The target is a winged helix-turn-helix domain-containing protein from Faecalicoccus.

Target sequence: MTQATKLLEYLKEHGAITEKQALSYLKIKRLSARIHDLRELGYEIETVYKTGENEYGKHRYVDKYRLKGEYK

Starting nanobody, numbered sequentially along the chain: QVQLVESGGGLVQAGGSLRLSCAASGFTFSLAAMYWYRQAPGKEREWVAAINLGIGSTRYADSVKGRFTISRDNAKNTVYLQMNSLKPEDTAVYYCNVLIAANDEGLARYWGQGTQVTVSA

This is the structural model for those sequences.
Amino acid sequence: MTQATKLLEYLKEHGAITEKQALSYLKIKRLSARIHDLRELGYEIETVYKTGENEYGKHRYVDKYRLKGEYK
Amino acid sequence: QVQLVESGGGLVQAGGSLRLSCAASGFTFSLAAMYWYRQAPGKEREWVAAINLGIGSTRYADSVKGRFTISRDNAKNTVYLQMNSLKPEDTAVYYCNVLIAANDEGLARYWGQGTQVTVSA
């Protein structure tokens, strides 16, 4: 099973995925690249951000990727 | 072993219709997207339409919206481009193209050989 297949199946079943989940459960090291691949195939996947703060100020970080509900 | 064979091109009068076919083999449709591109003489190849083969969603270039329809027939492993209200500026070689998730990482892209569409005034 390819990483794209595993990722799509996970997203259909769970709705969303974080980088930690992708690495731990699916062994996907480069989640953003695999999300790009699914987007190129025409799947609607949104990036959900969260705000954090470090020594350089406030920044947005990727929280998770969510498959739009029509596929669930 | 991915193979794409376009057919259905030809000569047609302005205002006419033509249906292109792209027969595909050697990959699984559920993790693939197919595209139509075209290239007129002296111009760059341009995107025309796309379809996600798993869910059937479609997208079109602005220049063909309302006139062209991309569709699929999974039983025949074939994608179609129905071209209506053809204009001389639609004259081009039309190529089908597939993106597939065949490797553990990344997509692979494959092109057909093209089929000529000529629209006379």
């Amino acid at each position: 099973m390819t990483q794209a297949t595993k990722l799509l199946e996970y997203l259909k079943e769970h709705g969303a995925i974080t980088e930690k989940q992708a690495l731990s459960y699916l062994k996907i090291k480069r989640l953003s690249a695999r999300i790009h691949d699914l987007r190129e195939l025409g799947y609607e996947i949104e990036t959900v951000y969260k705000t954090g703060e470090n020594e350089y100020g406030k920044h947005r970080y990727v929280d998770k990727y969510r498959l739009k509900g029509e596929y669930k | 072993q991915v193979q794409l064979v376009e057919s259905g091109g030809g000569l047609v009068q302005a205002g006419g219709s033509l249906r292109l076919s792209c027969a595909a083999s050697g990959f699984t449709f559920s993790l693939a997207a197919m595209y139509w591109y075209r290239q007129a003489p002296g111009k760059e190849r341009e995107w025309v339409a796309a379809i996600n083969l798993g869910i059937g969603s479609t997208r079109y270039a602005d220049s063909v919206k309302g006139r062209f329809t991309i569709s699929r027939d999974n039983a025949k492993n074939t994608v179609y481009l129905q071209m209506n209200s053809l204009k001389p500026e639609d004259t081009a070689v039309y190529y089908c193209n597939v993106l597939i998730a065949a490797n553990d990482e990344g997509l692979a892209r494959y092109w057909g050989q093209g089929t000529q569409v000529t629209v006379s005034a």

All structures and binding effects below are computed predictions, not measurements.

The first round enlarges two hydrophobic binder residues with L31F and I55W. In CDR1, L31 rests against the target's helical A4, T5 and L8, while I55 in CDR2 lies on the target's Y43 and Y71. Our model estimates that the pair greatly diminishes binding. No reliable pose emerges, perhaps because one or both rings are too bulky, and the starting design remains the parent.

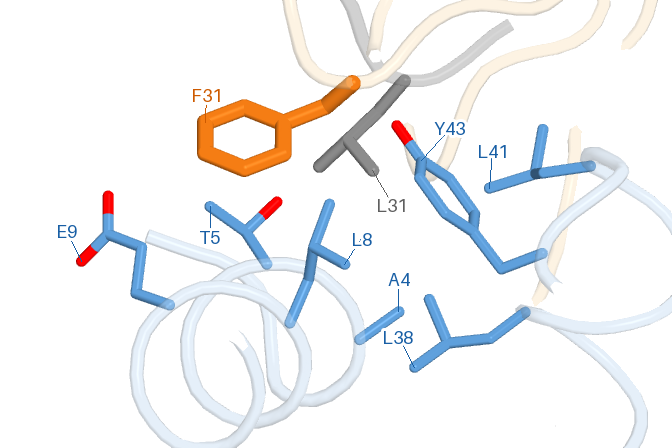
L31F is shown among target residues including A4, T5, L8 and L41, with the old side chain gray, the new one orange and the target blue. Here and below, any dashes link polar atoms that lie close in one sampled model; the text follows the consensus of the predictions, so the two can differ.

The second round combines I55G and S57R in CDR2, where I55 covers the target's Y43 and Y71 and S57 only grazes its G42. When these are introduced, the predicted complex is far weaker. Its geometry is uncertain, but glycine plausibly sacrifices the packing against the tyrosines, and arginine may be hard to accommodate nearby. Neither is kept.

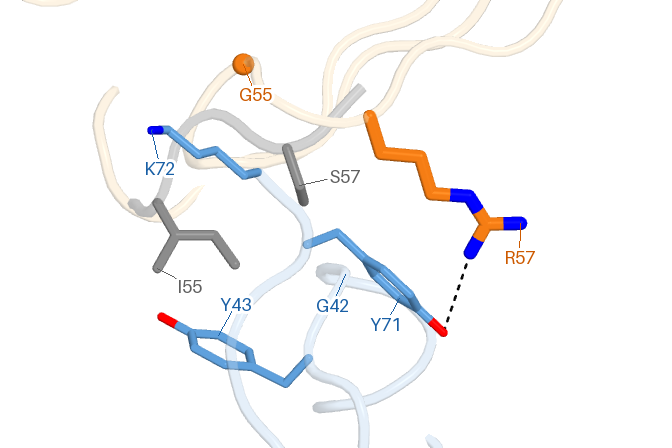
S57R and I55G are shown with target G42, Y43, Y71 and K72.

Next come I55S, L99I and N103L. Binder I55 contacts the two target tyrosines; in CDR3, L99 meets target E40 and L41, and N103 brushes target T2. Swapping in all three is expected to leave a much weaker binder, so the parent stands. The variant has no dependable pose. Every set that alters I55 has so far lost, hinting that isoleucine suits the aromatic surface, although none isolates it.

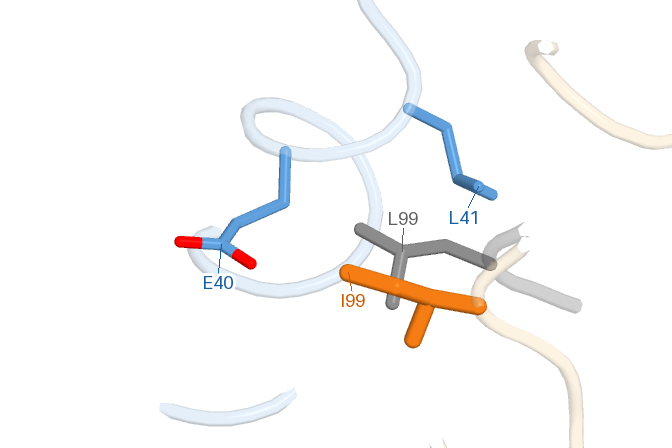
L99I is shown near target E40 and L41, with the variant laid onto the parent's pose.

The fourth round makes N52H alone. In CDR2, N52 hydrogen bonds to the backbone of target L41 and sits against L41 and Y43. The model estimates that histidine diminishes binding, and it is dropped. The binder cannot be placed with confidence; the imidazole may fail to reproduce the amide's hydrogen bond while offering little in return.

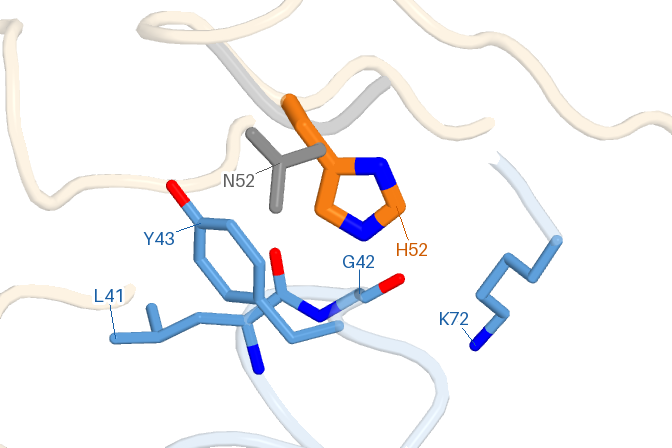
N52H is shown with target L41, G42, Y43 and K72.

N52Y replaces the same asparagine, with its bond to the target's L41 backbone. With tyrosine introduced, the modelled complex is tighter, and this design becomes the parent. Y52 lies against target L41 and G42, binder I55 also reaches G42, and the backbone of binder D104 bonds to target R34. The binder loses the hydrogen bond at 52, A33's contact with L41, Y35's bond to the target's E40 backbone and D104's main-chain pairing with target Q3. A broad ring over the small glycine seems to repay these losses.

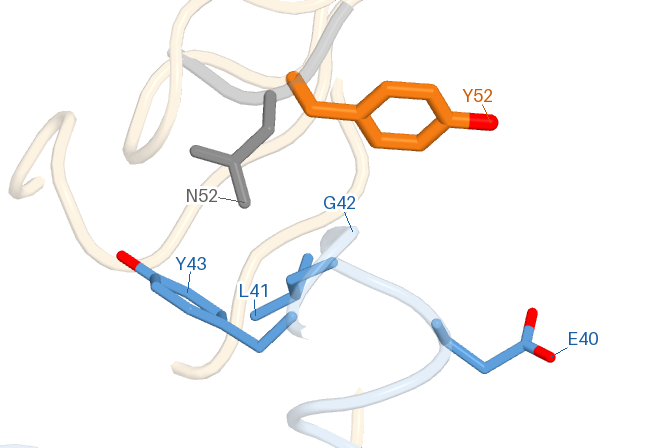
N52Y is shown with target E40, L41, G42 and Y43.

The sixth round tests L99F in CDR3, where the parent's leucine leans on target L41. Swapping in phenylalanine is predicted to leave a far weaker binder, and leucine stays. No trustworthy pose results, but the single mutation suggests that the space beside L41 cannot take a larger, rigid ring.

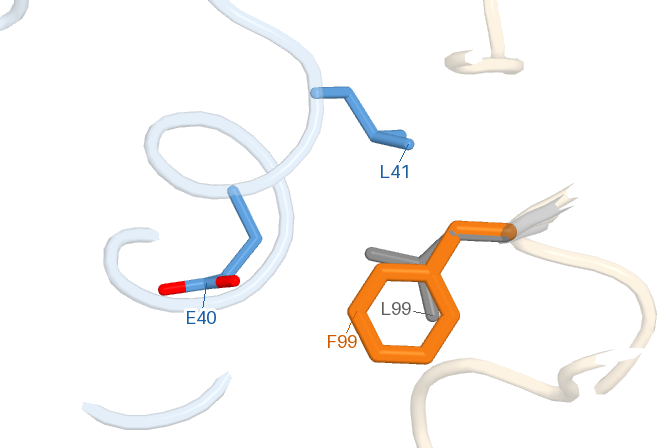
L99F is shown beside target E40 and L41.

L31F is then paired with G106R. Binder L31 now touches target A4, T5 and L41, and G106 in CDR3 skims target R34 and D37. Our model estimates that the pair sharply diminishes binding, so it is discarded. F31 contacts target L8, L41 and Y43, while R106 remains marginal and forms no salt bridge with D37. Despite gains elsewhere, binder S30 and D104 lose their backbone bonds to target Y43 and R34, respectively. The ring may push CDR1 out of position.

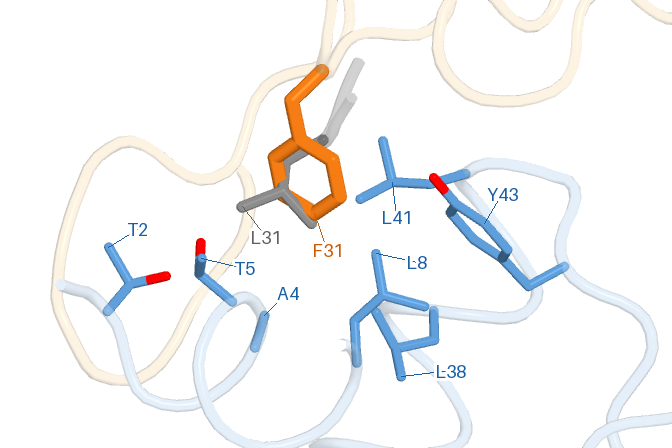
L31F is shown among target residues including A4, T5, L8, L41 and Y43.

The eighth round joins Y52L to D104S. Binder Y52 covers target L41 and G42; D104 in CDR3 rests on target Q3, bonds to its backbone, and uses its own backbone to bond to target R34. When both are introduced, the computed complex is much weaker, and the parent is retained. With no credible pose, one can only infer that the smaller side chains fail to preserve those contacts.

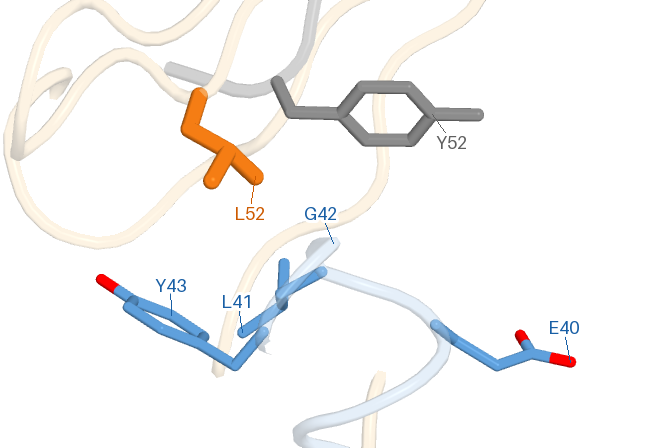
Y52L is shown with target E40, L41, G42 and Y43.

Three CDR3 mutations follow: N103Q, D104Q and G106V. Binder D104 engages target Q3 and R34, whereas N103 lightly meets target T2, and G106 target R34 and D37. The swaps are expected to leave a far weaker binder and are not carried forward. The pose is unresolved. Losing the short aspartate or the flexible glycine could distort the loop.

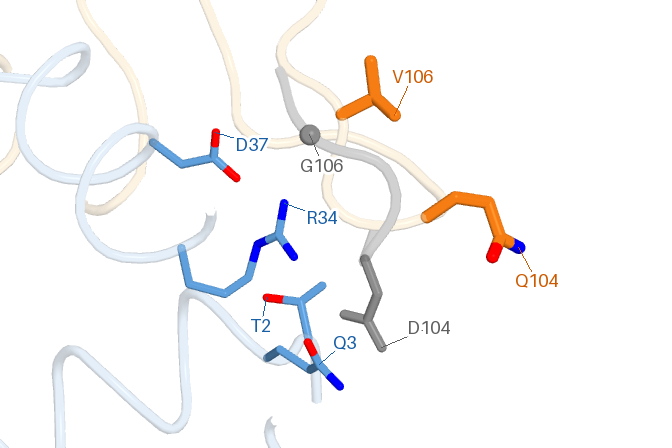
D104Q and G106V are shown with target T2, Q3, R34 and D37.

The tenth round makes A101D, at a CDR3 alanine in only glancing contact with target T2, A4 and L41. The model estimates that this diminishes binding, so the parent is unchanged. D101 hydrogen bonds to target T2 and T5 and presses on T2 and A4, while binder L31 loses A4. In this setting, the new bonds may not repay the lost packing and the cost of stripping water from a carboxylate.

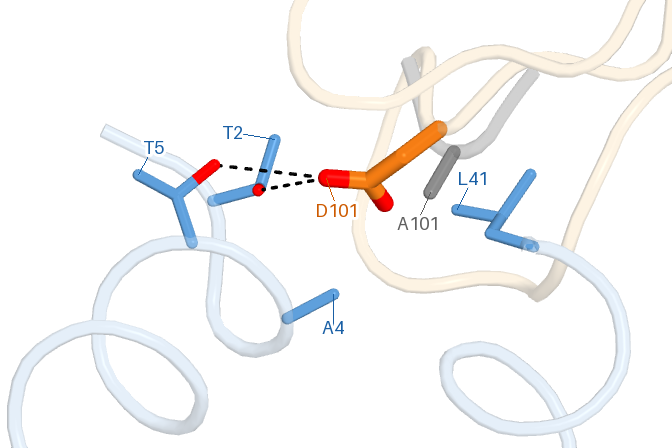
A101D is shown with target T2, A4, T5 and L41.

G54W, D104N and L107K come next. In CDR2, G54 grazes target Y43; in CDR3, D104 bonds to target Q3 and R34, and L107 lies across the target's helical D37, E40 and L41. With these introduced, the predicted complex is far weaker, and all are dropped. No firm pose identifies the cause. Lysine might seem suited to the two acids, but it probably covers L41 less well than leucine does.

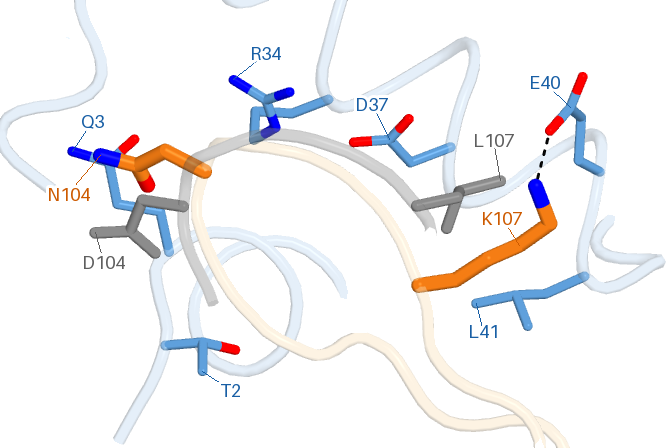
L107K and D104N are shown with target Q3, R34, D37, E40 and L41.

The twelfth round combines the reversion Y52N with S57T and N103S. Binder Y52 sits on target L41 and G42, S57 has no persistent contact, and N103 brushes target T2. Swapping these in is predicted to leave a much weaker binder, so the parent stays. N52 recovers its bond to the L41 backbone and binder A33 regains L41, but binder I55 loses G42, and T57 and S103 add no contacts. Removing the ring likely explains at least part of the decline.

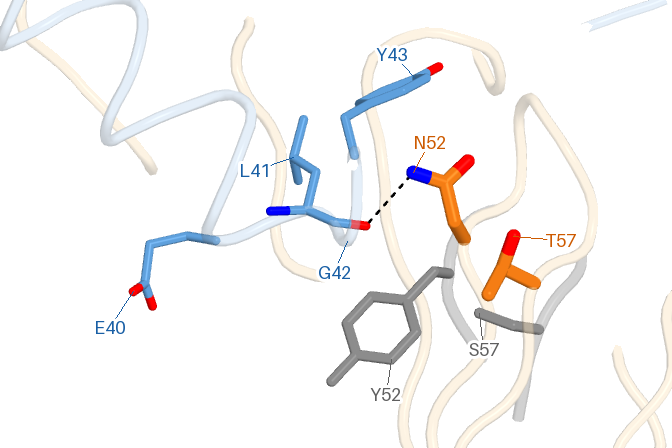
Y52N and S57T are shown with target E40, L41, G42 and Y43.

A33I and M34L in CDR1 are then tried together with A101D. Binder A33 scarcely reaches target L41, M34 has no lasting target contact, and A101 skims target T2, A4 and L41. Our model estimates that the trio boosts binding, making it the new parent. I33 settles on L41 as binder L99 leaves it, D101 touches and bonds to T2, and L34 stays off the interface. In CDR2, Y52 gains target Y71, I55 gains target E70, and S57 bonds to the Y71 backbone. Since A101D alone was unfavorable, the gain appears to need one or both CDR1 mutations, plausibly through better cover of L41.

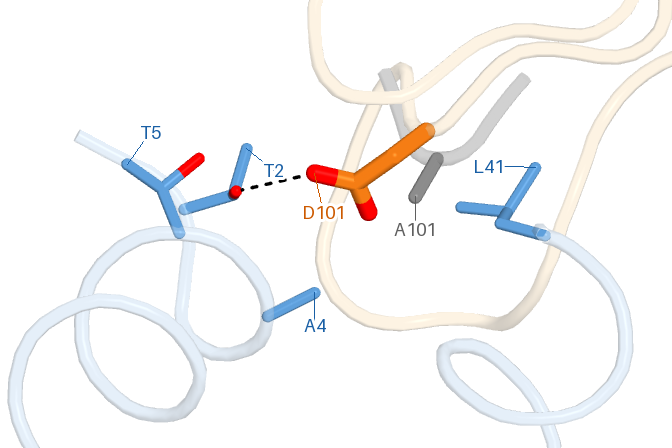
A101D is shown beside target T2, A4, T5 and L41.

The fourteenth round introduces S30D, L31K and L107M. The backbone of binder S30 bonds to target Y43, L31 contacts target A4, T5 and L41, and L107 spans target D37, E40 and L41. The resulting complex is computed to be far weaker, and the set is rejected. It yields no reliable pose, though placing charges at a largely nonpolar patch is a likely cost.

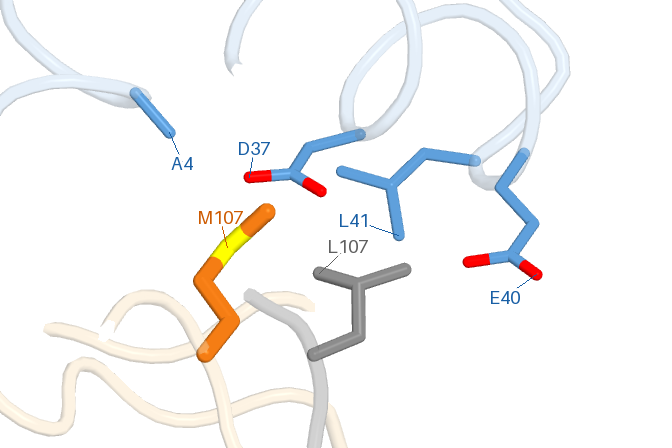
L107M is shown with target A4, D37, E40 and L41.

Y52N is now made alone, removing a ring that touches target L41, G42 and Y71. Swapping in asparagine is expected to leave a weaker binder, so tyrosine is kept. N52 bonds to the backbones of target L41 and K72, and binder S57 moves its bond from Y71 to K72. Binder I55 and R59 lose, respectively, their packing and hydrogen bond with Y71. Holding Y71 thus seems worth more than the added backbone bonds.

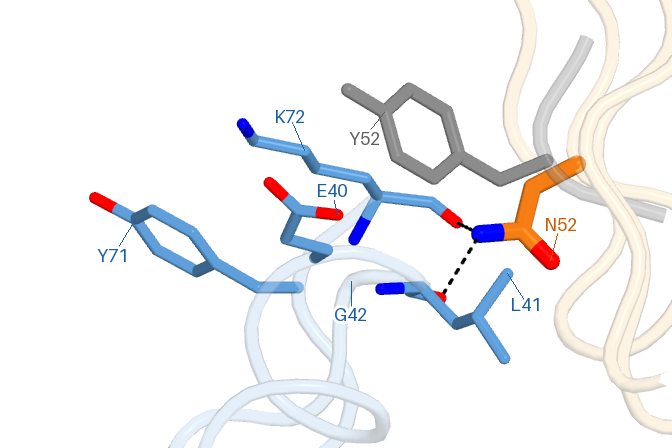
Y52N is shown with target E40, L41, G42, Y71 and K72.

The sixteenth round pairs S57T with I100R. Binder S57 bonds to the target's Y71 backbone, and I100 in CDR3 makes no consistent target contact. When both are introduced, the modelled complex is tighter, and they pass into the parent. T57 keeps the bond and adds packing against target Y71 and K72, plausibly through its extra methyl group. R100 has no steady contact either, yet binder N103 engages target T2 and the Q3 backbone as D104 releases Q3 and R34. Either mutation could therefore contribute.

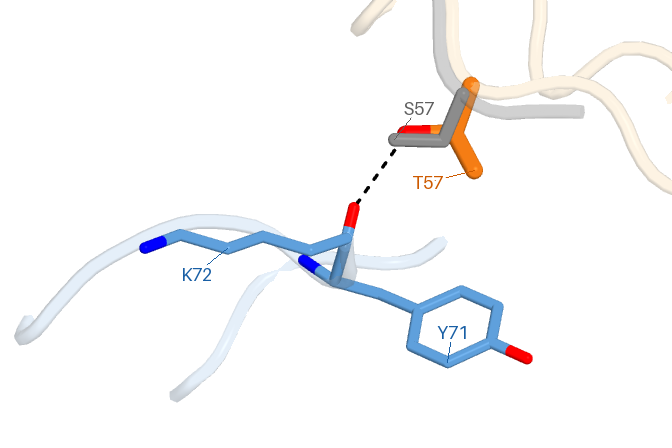
S57T is shown beside target Y71 and K72.

L31M, D104T and L107G follow. Binder L31 rests on target A4, T5 and L41, D104 now only grazes target Q3 and R34, and L107 covers target D37, E40 and L41. The model estimates that the set greatly diminishes binding, and it is discarded. The pose is uncertain, but replacing both leucines around L41, one with no side chain at all, probably erodes the hydrophobic contact.

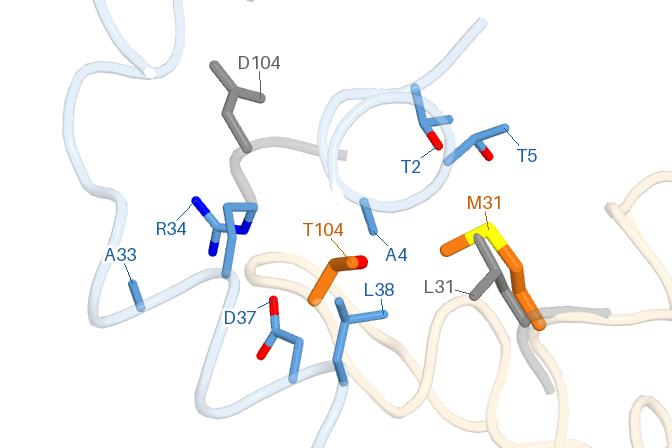
L31M and D104T are shown on the parent's pose, with target residues including A4, T5, R34 and D37.

The eighteenth round combines Y52R, I55L and G106E. Binder Y52 contacts target L41, G42 and Y71; I55 meets target G42, Y43, E70 and Y71; and G106 skims target R34 and D37. Swapping these in is predicted to leave a far weaker binder, so the parent stands. No convincing pose is found. The CDR2 changes may spoil a close fit, and glutamate may be repelled by D37.

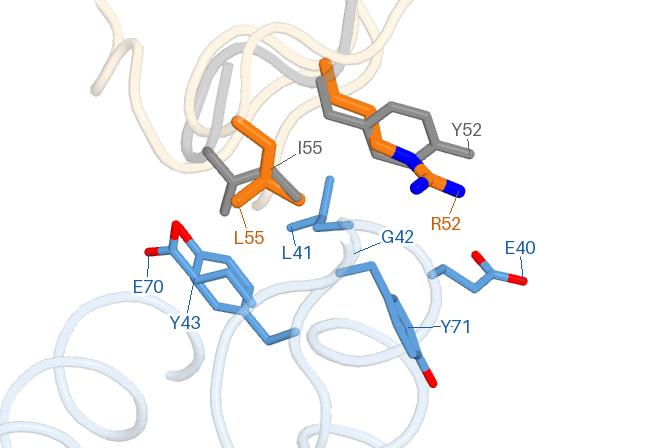
I55L and Y52R are shown with target L41, G42, Y43, E70 and Y71.

The best design is that of the sixteenth round, carrying A33I, M34L, N52Y, S57T, I100R and A101D. It is predicted to bind far better than the start, with a confidently modelled interface.

Its sequence is: QVQLVESGGGLVQAGGSLRLSCAASGFTFSLAILYWYRQAPGKEREWVAAIYLGIGTTRYADSVKGRFTISRDNAKNTVYLQMNSLKPEDTAVYYCNVLRDANDEGLARYWGQGTQVTVSA

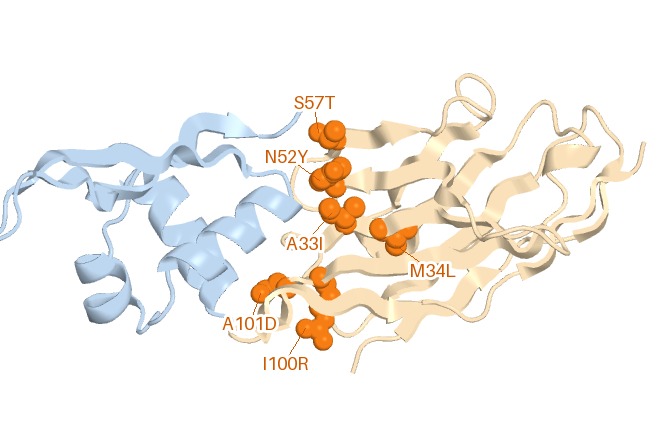
The whole final complex is shown with the target pale blue, the binder pale orange and the side chains that differ from the start as orange spheres.

The predictions favor a binder that surrounds target L41 with hydrophobic side chains: leucines at 31 and 107, isoleucine at 33 and tyrosine at 52. That tyrosine has the clearest support, outperforming asparagine in two direct comparisons, whereas histidine does worse than asparagine. They also favor a hold on target Y43 and the C-terminal Y71 and K72, supplied by the backbone of binder S30, a branched nonpolar I55, a small hydrogen-bonding T57 and a long polar R59. Near target T2 and Q3, short polar residues at binder positions 101 and 103 provide hydrogen bonds, although D101 is part of an improvement only alongside the CDR1 mutations.

The models disfavor phenylalanine at binder position 99, and every combination that replaces L31, I55, D104, G106 or L107, though none of those five is tested alone. Added charge or reduced side-chain cover around target L41 appears best avoided, as does trading well-fitted packing for extra hydrogen bonds.